Scientist: The starting design is an 84-residue minibinder against a lysozyme from Erwiniaceae. How does it sit on the target?

The target sequence, possibly one domain of the protein: MGYGYLIRNASEFEEYKNGISVTQADSLFRKVLVMYENAVKKFVKVNLTQSQFDALTILCYNIGIGNDSRGFGGSTVVKIINGESTGNLDSAWKAWNKSQGSVSSGLMKRRETELKIYYKADYTRL

The starting binder: MSEEEIQAMLKFLLEELKRLKEQVERSLERAESNGADEDVIMLFEFLIEALDNMIDQVEDAMEGDDIDEAKDVIEMIYEFLYDD

Predicted starting complex, target first:
Amino acid sequence: MGYGYLIRNASEFEEYKNGISVTQADSLFRKVLVMYENAVKKFVKVNLTQSQFDALTILCYNIGIGNDSRGFGGSTVVKIINGESTGNLDSAWKAWNKSQGSVSSGLMKRRETELKIYYKADYTRL
Amino acid sequence: MSEEEIQAMLKFLLEELKRLKEQVERSLERAESNGADEDVIMLFEFLIEALDNMIDQVEDAMEGDDIDEAKDVIEMIYEFLYDD
Repeated sequence: MGYGYLIRNASEFEEYKNGISVTQADSLFRKVLVMYENAVKKFVKVNLTQSQFDALTILCYNIGIGNDSRGFGGSTVVKIINGESTGNLDSAWKAWNKSQGSVSSGLMKRRETELKIYYKADYTRL
Repeated sequence: MSEEEIQAMLKFLLEELKRLKEQVERSLERAESNGADEDVIMLFEFLIEALDNMIDQVEDAMEGDDIDEAKDVIEMIYEFLYDD
């Protein structure tokens, strides 16, 4: 009856050995980018410059695609850009700053980097 | 699609996303142990975060009652996993 242990360990070894290659990861990365780009095109109803599109794609990746009521798709950011809500775009963007219920300085830095791209076409990291 | 069929498809896609995430996590662990370049580590970390977001989206659709949104989630995730 030792085969149960060996089979389980052998299965775990095979999964470990059969992870994805860097080439497969690169292919998945491209598919992920297309998915987030398509989400921006779906939810944003106005023309964007390339840098505005890139910044929104990064935001969408960082906060999740969501739907009409949550995440990127339901965000106040998207509503303001679409002219469906009045408000300060910078404040709405920076409100996406919580990790596990607490404000995160790391997330705030991400939001500031995205806004730099959006307003200035400046892709340097903060 | 009936509500039962939608839930079955969401559950199927959820399990497929979790399986793919486990494979990527194993690749990240191997890359870290082998001292891989930072760019390779970041690529795997990006994918894990993206898969977590997709998992959350499928789970939200399973818990919700908006059939049209659930169908949109199914289409998006199915295309990600299976379309070239």

Colleague: Every structure and binding outcome here is computed, and none is measured. The binder's second helix supplies much of the interface. Its L43, F44, F46, L47 and A50 cover a largely hydrophobic target patch formed by I20, A25, L28, F29, V32 and Y61. The first helix lies against target I20 and L28, while the third rests F80 on target K31 and V32. Binder M54 and M76 meet target M35, and binder D60 and D72 form salt bridges with target R70 and K42, respectively.

Scientist: Each step mutates the best binder so far, the incumbent. Is the variant with E45H, L47W and E79M predicted to be a stronger binder?

Colleague: No, far weaker, with no reliable placement on the target. Binder L47 nestles among target A25, L28 and F29, whereas E45 and E79 have little contact. Tryptophan may be too bulky there, though the three mutations aren't separated.

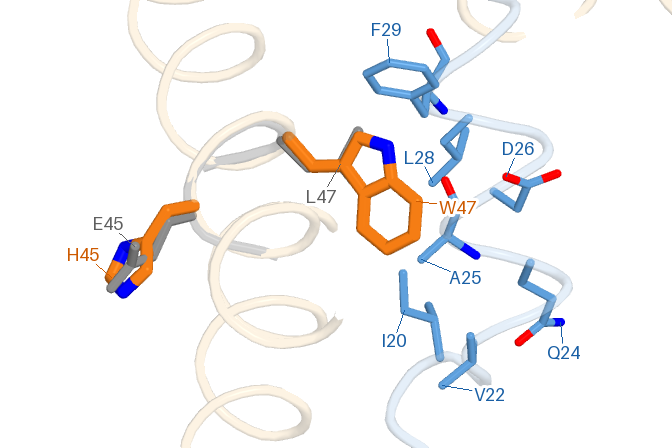
L47W and E45H overlaid on the earlier pose near target A25, L28 and F29, with old side chains gray, new ones orange and target residues blue. Each close-up shows one of several predicted models, with close polar atoms joined by dashes; the text goes by what most predictions agree on, which may be fewer bonds.

Scientist: For binding, is S27T with M54V an upgrade or a downgrade?

Colleague: A predicted downgrade. Threonine keeps serine's hydrogen bond to the target I20 backbone and also leans on that residue, but binder V24 loses its contact there. Valine still meets target M35. Both new side chains branch close to the backbone, which may suit these helices poorly.

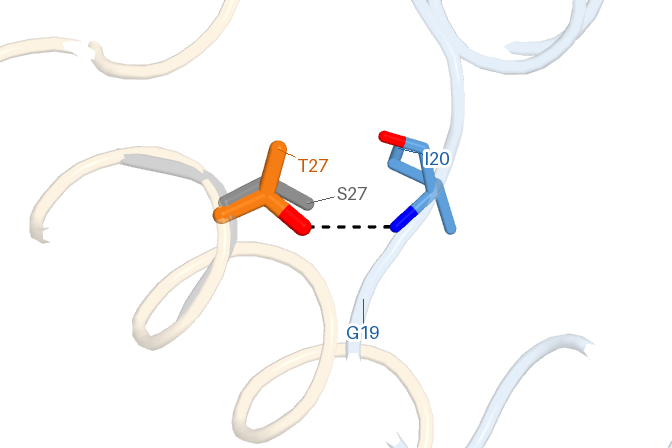
S27T beside target G19 and I20.

Scientist: Does the R30K and A50Q variant retain less affinity than the incumbent?

Colleague: No, its predicted affinity is about the same. Glutamine keeps alanine's contact with target V32 and adds a hydrogen bond to target Y36. However, lysine drops arginine's bond to the target I20 backbone, and binder Q57 loses its bond to target G66. Gains and losses may cancel, and a tie leaves the incumbent in place.

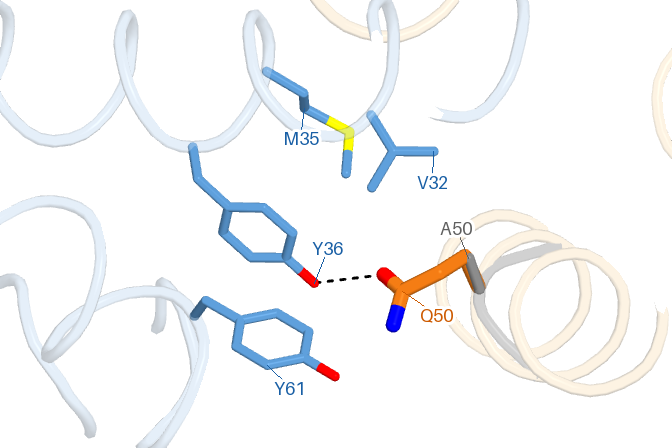
A50Q among target V32, M35, Y36 and Y61.

Scientist: Assume D60S and L81I are introduced. Is binding predicted to drop?

Colleague: No, it's predicted to stay level. Serine replaces the salt bridge to target R70 with a hydrogen bond, and position 81 gives up only a glancing contact with target K31. That salt bridge appears replaceable.

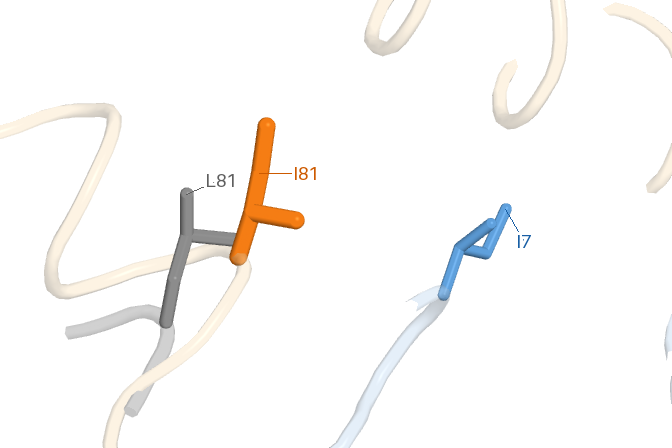
L81I with target I7.

Scientist: What's the effect of L47Q, F80D and L81V on binding?

Colleague: Strongly negative in the prediction, with no dependable bound arrangement. Binder L47 normally lies against target A25, L28 and F29, and F80 against target K31 and V32, while L81 is peripheral. Making two hydrophobic contacts polar plausibly undermines the interface, since polar groups are costly to bury without partners.

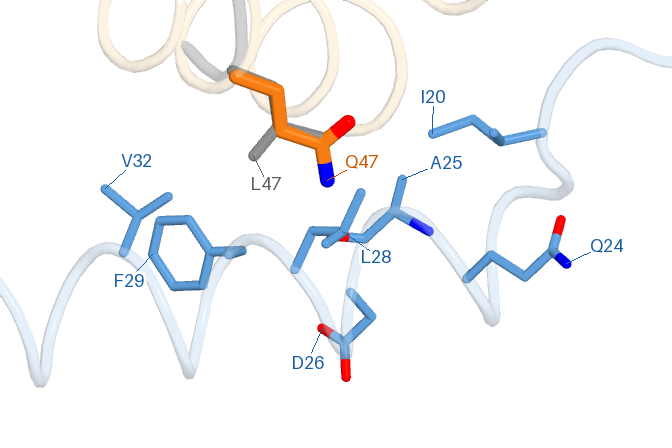
L47Q overlaid on the earlier pose near target A25, L28 and F29.

Scientist: Do R26E, L47W and Y82L make a stronger binder?

Colleague: No, it's predicted to be much weaker, and its position on the target is uncertain. Binder R26 and Y82 only graze target Y16 and K31. L47W now features in two large losses with different companions, which strengthens the suspicion that its ring doesn't fit.

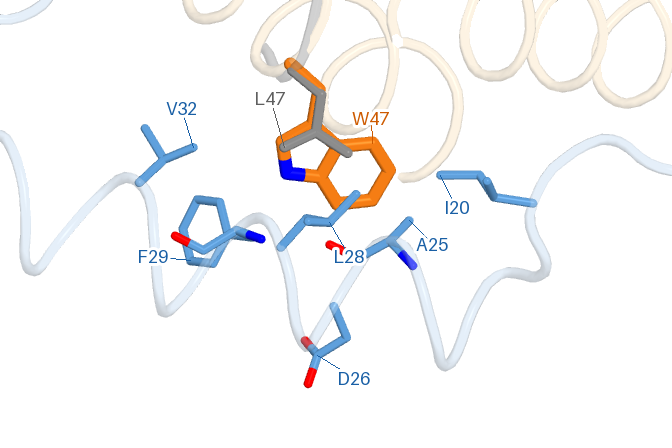
L47W overlaid on the earlier pose near target A25, L28, F29 and V32.

Scientist: Is R30I with F46Y an upgrade or a downgrade?

Colleague: Neither; modelled binding moves sideways. Tyrosine keeps the contact with target F29 and the backbone hydrogen bond to target Y61, but loses phenylalanine's packing against target V32 and Y61. Isoleucine gives up the bond to target I20, again suggesting that binder R30 is dispensable.

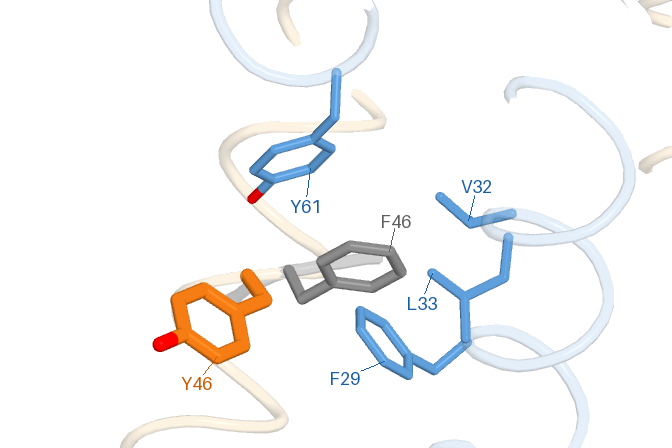
F46Y near target F29, V32 and Y61.

Scientist: Does the variant with R30Q, F80I and D83N retain less affinity?

Colleague: Yes, it's predicted to retain less. Position 80 leaves target K31 and V32 for M35, position 30 disengages, and asparagine preserves the backbone bond to target K31. Elsewhere, binder L20, Q57 and D72 lose interactions with target L28, G66 and K42, respectively. Isoleucine may be a poor substitute for the broad ring, though it isn't tested alone.

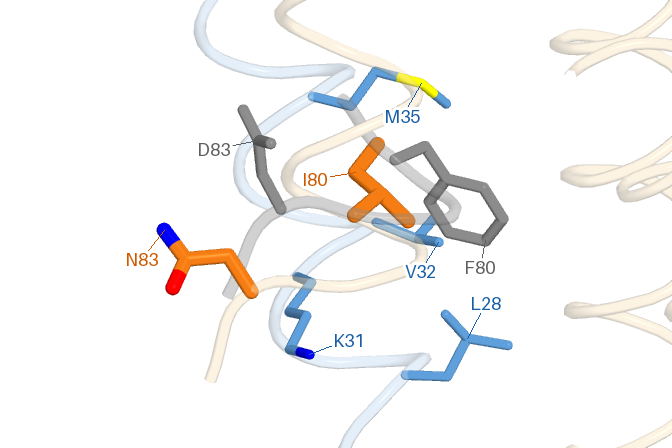
F80I and D83N near target K31, V32 and M35.

Scientist: Suppose S27A, F46I and Q57D go in. Is binding predicted to drop?

Colleague: Yes, sharply. Alanine touches target I20 but lacks serine's hydroxyl for bonding to its backbone. Isoleucine keeps target F29 and Y61 but loses V32. Aspartate, shorter than glutamine, hardly reaches target I65 and G66 and loses the hydrogen bond there. These separate losses may add up.

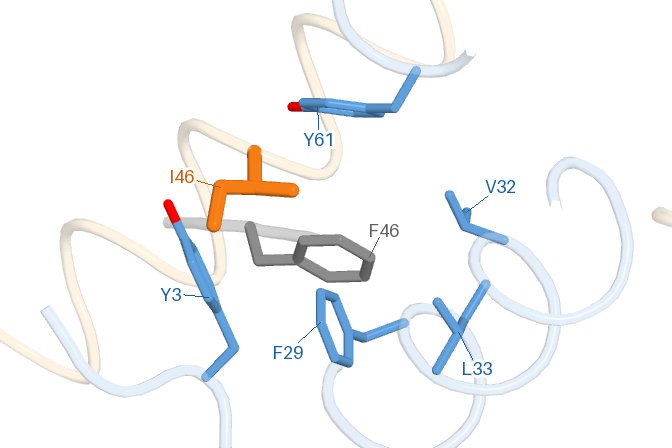
F46I among target F29, V32, L33 and Y61.

Scientist: What's the predicted effect of Q23H and F44Y on binding?

Colleague: Neutral. Where glutamine only brushes the target, histidine lies against target Y16 and K17 and bonds to the Y16 backbone. Tyrosine keeps phenylalanine's contacts and adds a bond to the target I20 backbone. The contacts don't explain why nothing improves.

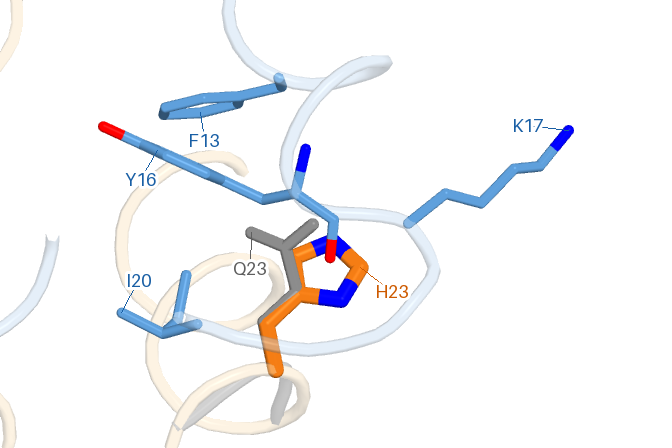
Q23H beside target Y16, K17 and I20.

Scientist: Is the M42Q and L47M variant a stronger binder?

Colleague: No, it's computed to be far weaker. Position 42 stays out of contact. Methionine at 47 keeps target L28 and F29 but trades A25 for V32, and binder Q57 loses its bond to target G66. This suggests that leucine's shape matters as well as its hydrophobicity, although M42Q could contribute.

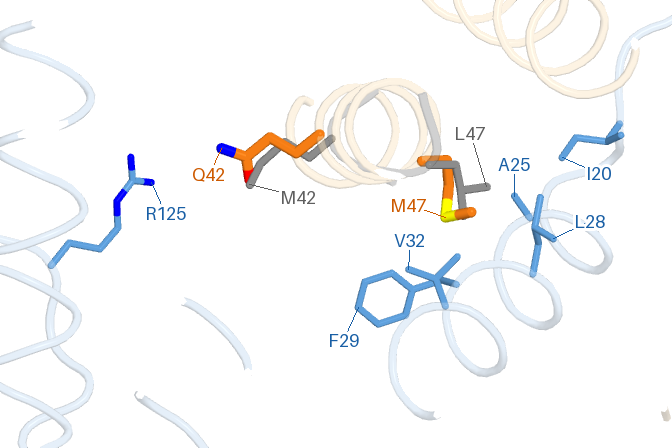
L47M and M42Q with target A25, L28, F29, V32 and R125.

Scientist: Would L20A with D60E be an upgrade or a downgrade?

Colleague: A downgrade in predicted binding. Alanine no longer reaches target L28, perhaps leaving some hydrophobic surface uncovered. Glutamate keeps the salt bridge to target R70 without aspartate's close packing, and the bond from binder Q57 to target G66 disappears.

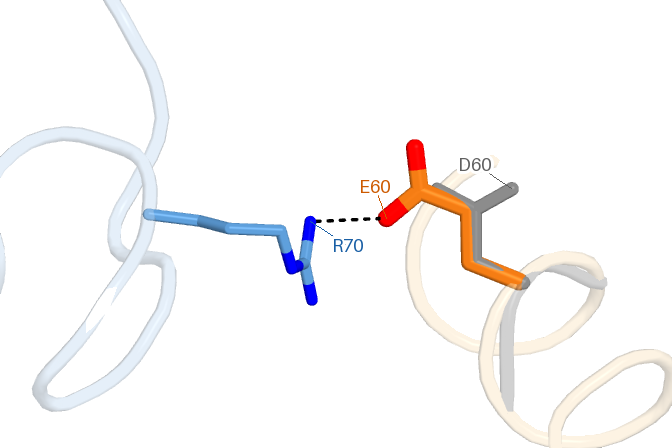
D60E beside target R70.

Scientist: Does the R26Y and Q57E variant retain less affinity than the incumbent?

Colleague: No, it's predicted to hold more, and it becomes the incumbent. Arginine only skims target Y16, whereas tyrosine rests against target N18 and G19. Glutamate exchanges glutamine's contacts with target I65 and G66 for a salt bridge to R70, and binder V40 picks up target V22. The ring's surface, the charge pairing or both could be responsible.

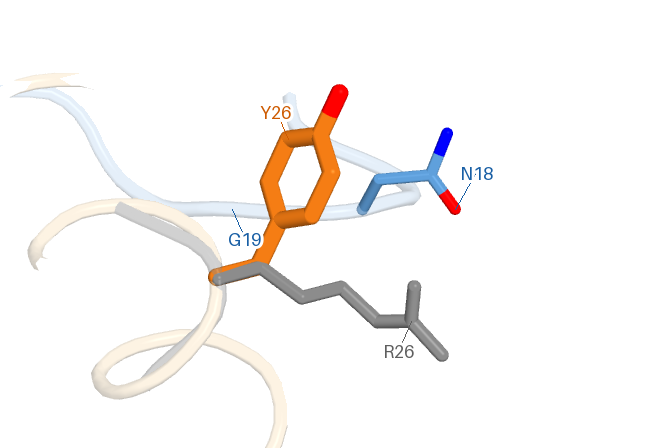
R26Y beside target N18 and G19.

Scientist: Assume F12A, R19G and E69Q are added to that design. Is binding predicted to drop?

Colleague: No, it's predicted to stay level, so they aren't kept. Binder positions 12 and 19 have no lasting target contact before or after. Glutamine at 69 loses a hydrogen bond to target N67 and a salt bridge to target R70, apparently at little net cost.

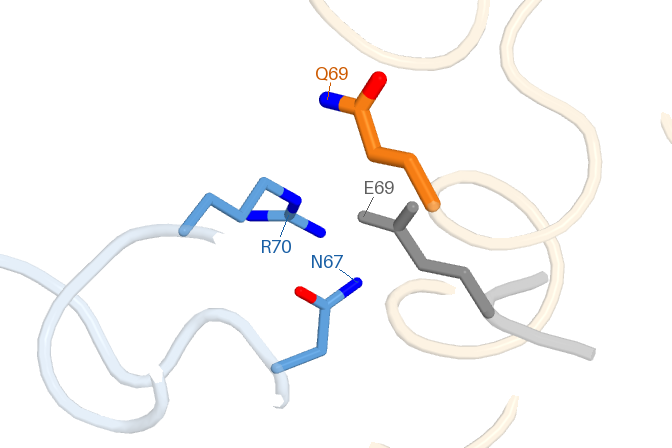
E69Q near target N67 and R70.

Scientist: What's the effect of D60E and D83S?

Colleague: Neutral, by prediction. Binder D60 is disengaged in this incumbent, and the longer glutamate reaches target R70 for a salt bridge. Position 83 bonds to target K31 through its backbone, which may be why serine serves too. Binder Y26 loses contact with target G19.

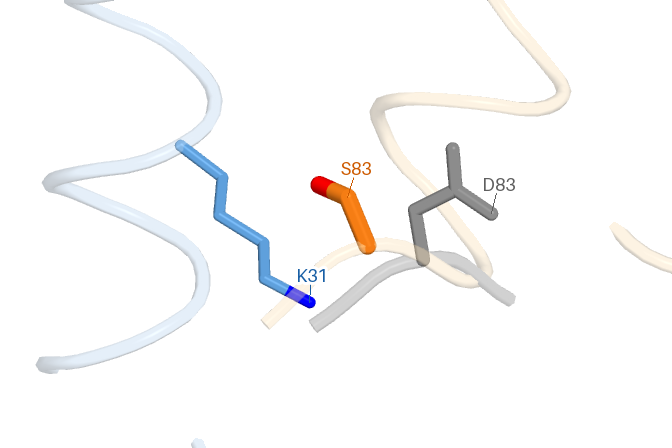
D83S beside target K31.

Scientist: Do L43K, E79D and F80Q give a stronger binder?

Colleague: No, a far weaker one is predicted, and the binder shifts. Lysine pairs with target D26 but loses leucine's contact with target A25. Glutamine leaves target L28, K31 and V32 for M35, position 79 loses a faint contact, and binder D83 no longer bonds to target K31. New salt bridges seemingly can't make up for the disturbed hydrophobic packing.

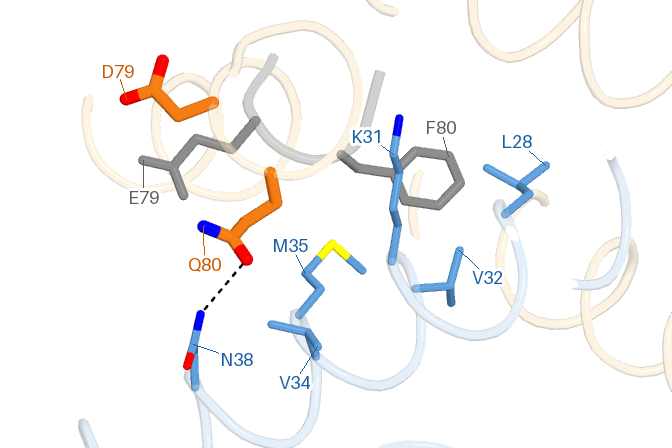
F80Q and E79D near target L28, K31, V32 and M35.

Scientist: Are L43Y, L47D and E49W together an upgrade or a downgrade?

Colleague: A large predicted downgrade, with no trustworthy pose to inspect. The two leucines normally share target A25 and F29, while binder E49 bonds to target Y61. A buried charge at 47 is a likely problem, but either new ring could also crowd the interface.

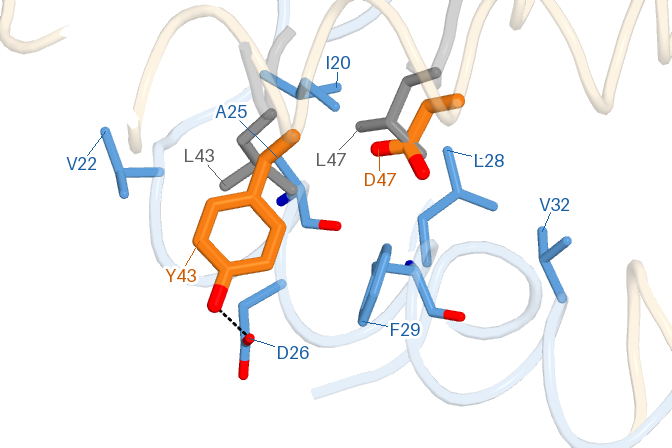
L47D and L43Y with target A25, D26, L28 and F29.

Scientist: Does the variant with E49N, N53Q and E69I retain less affinity?

Colleague: No, its computed affinity is higher, and it takes over as the incumbent. Asparagine at 49 preserves the packing and hydrogen bond with target Y61. Binder N53 scarcely reaches the target in the previous incumbent, but the longer glutamine bonds to target Y36 and the Y61 backbone. Isoleucine at 69 replaces polar links to target N67 and R70 with packing against N67. Binder E57 also gains a bond to the target G66 backbone, and D60 pairs with target R70 again. Better reach at 53 is a plausible reason, but no mutation is isolated.

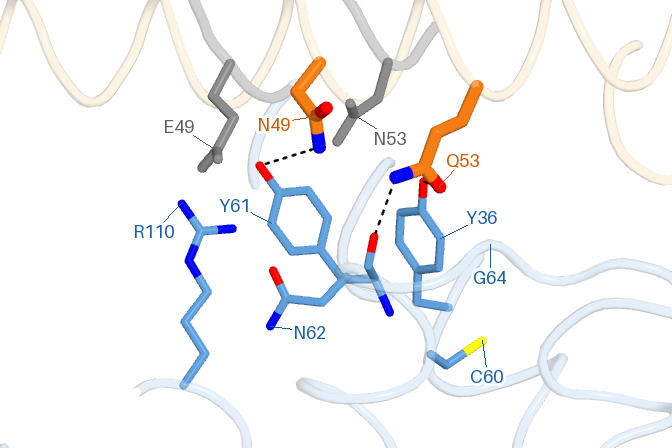
N53Q and E49N near target Y36, Y61 and R110.

Scientist: Suppose S27L and D72W are introduced. Is binding predicted to drop?

Colleague: Yes, it's predicted to drop. Leucine meets target F13 instead of bonding to the I20 backbone. Tryptophan exchanges the salt bridge with target K42 for packing against target K42, F43 and I65. The binder shifts, and its Q23 and V24 lose target G19 and I20. The added bulk may unseat the first helix.

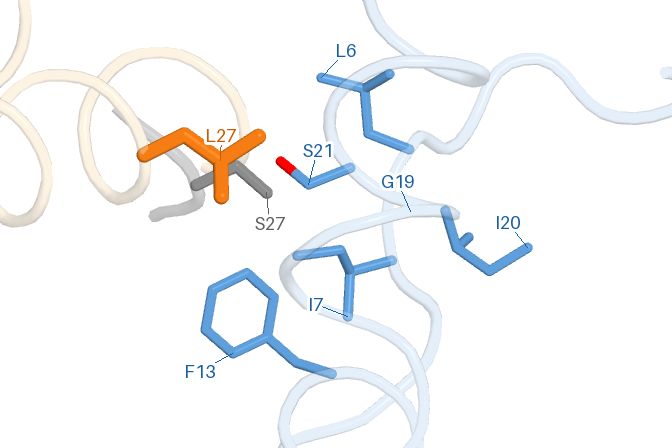
S27L near target F13, G19 and I20.

Scientist: Which design is best overall?

Colleague: The one carrying R26Y, E49N, N53Q, Q57E and E69I. It's predicted to bind better than the start, and its interface is modelled with confidence.

Its sequence: MSEEEIQAMLKFLLEELKRLKEQVEYSLERAESNGADEDVIMLFEFLINALDQMIDEVEDAMEGDDIDIAKDVIEMIYEFLYDD

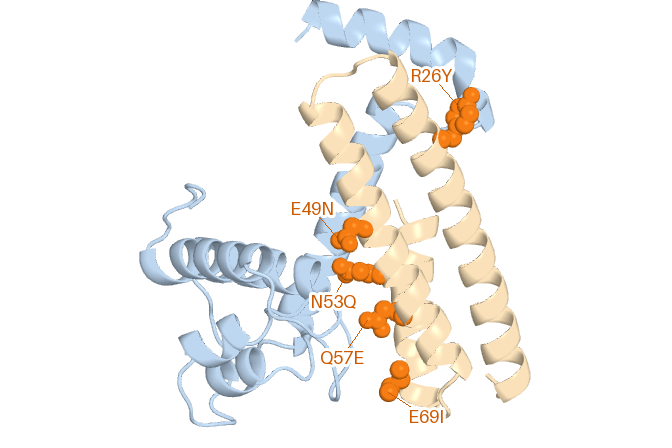
The whole final complex, with the target pale blue, the binder pale orange and side chains that differ from the start as orange spheres.

Scientist: So what does this target want from a binder?

Colleague: The predictions favor a closely fitting hydrophobic center, though the mutations come in groups and single-position lessons are inferences. Leucine at binder 47 suits target A25, L28 and F29, and every variant replacing it fares far worse. Around it, the favored design keeps L20 and L43, rings at 44 and 46, where tyrosine is tolerated, and methionines at 54 and 76 against target M35. Phenylalanine at 80 covers target K31 and V32, and every variant without it does worse.

At the edges, they favor a small serine at 27 bonding to the target I20 backbone and tyrosine at 26 against target N18 and G19. Polar side chains at 49 and 53 engage target Y61, with glutamine at 53 also reaching target Y36. Glutamate at 57 and isoleucine at 69 face the target loop from G66 to R70, and aspartate at 72 pairs with target K42. Binder positions 30, 60 and 83 look more forgiving.

The predictions argue against extra bulk or polarity at 47, polar replacements at 43 and 80, and shortening the side chains at 20 and 57. Added contacts alone don't ensure better predicted binding, and the gains come in designs that leave the hydrophobic center intact.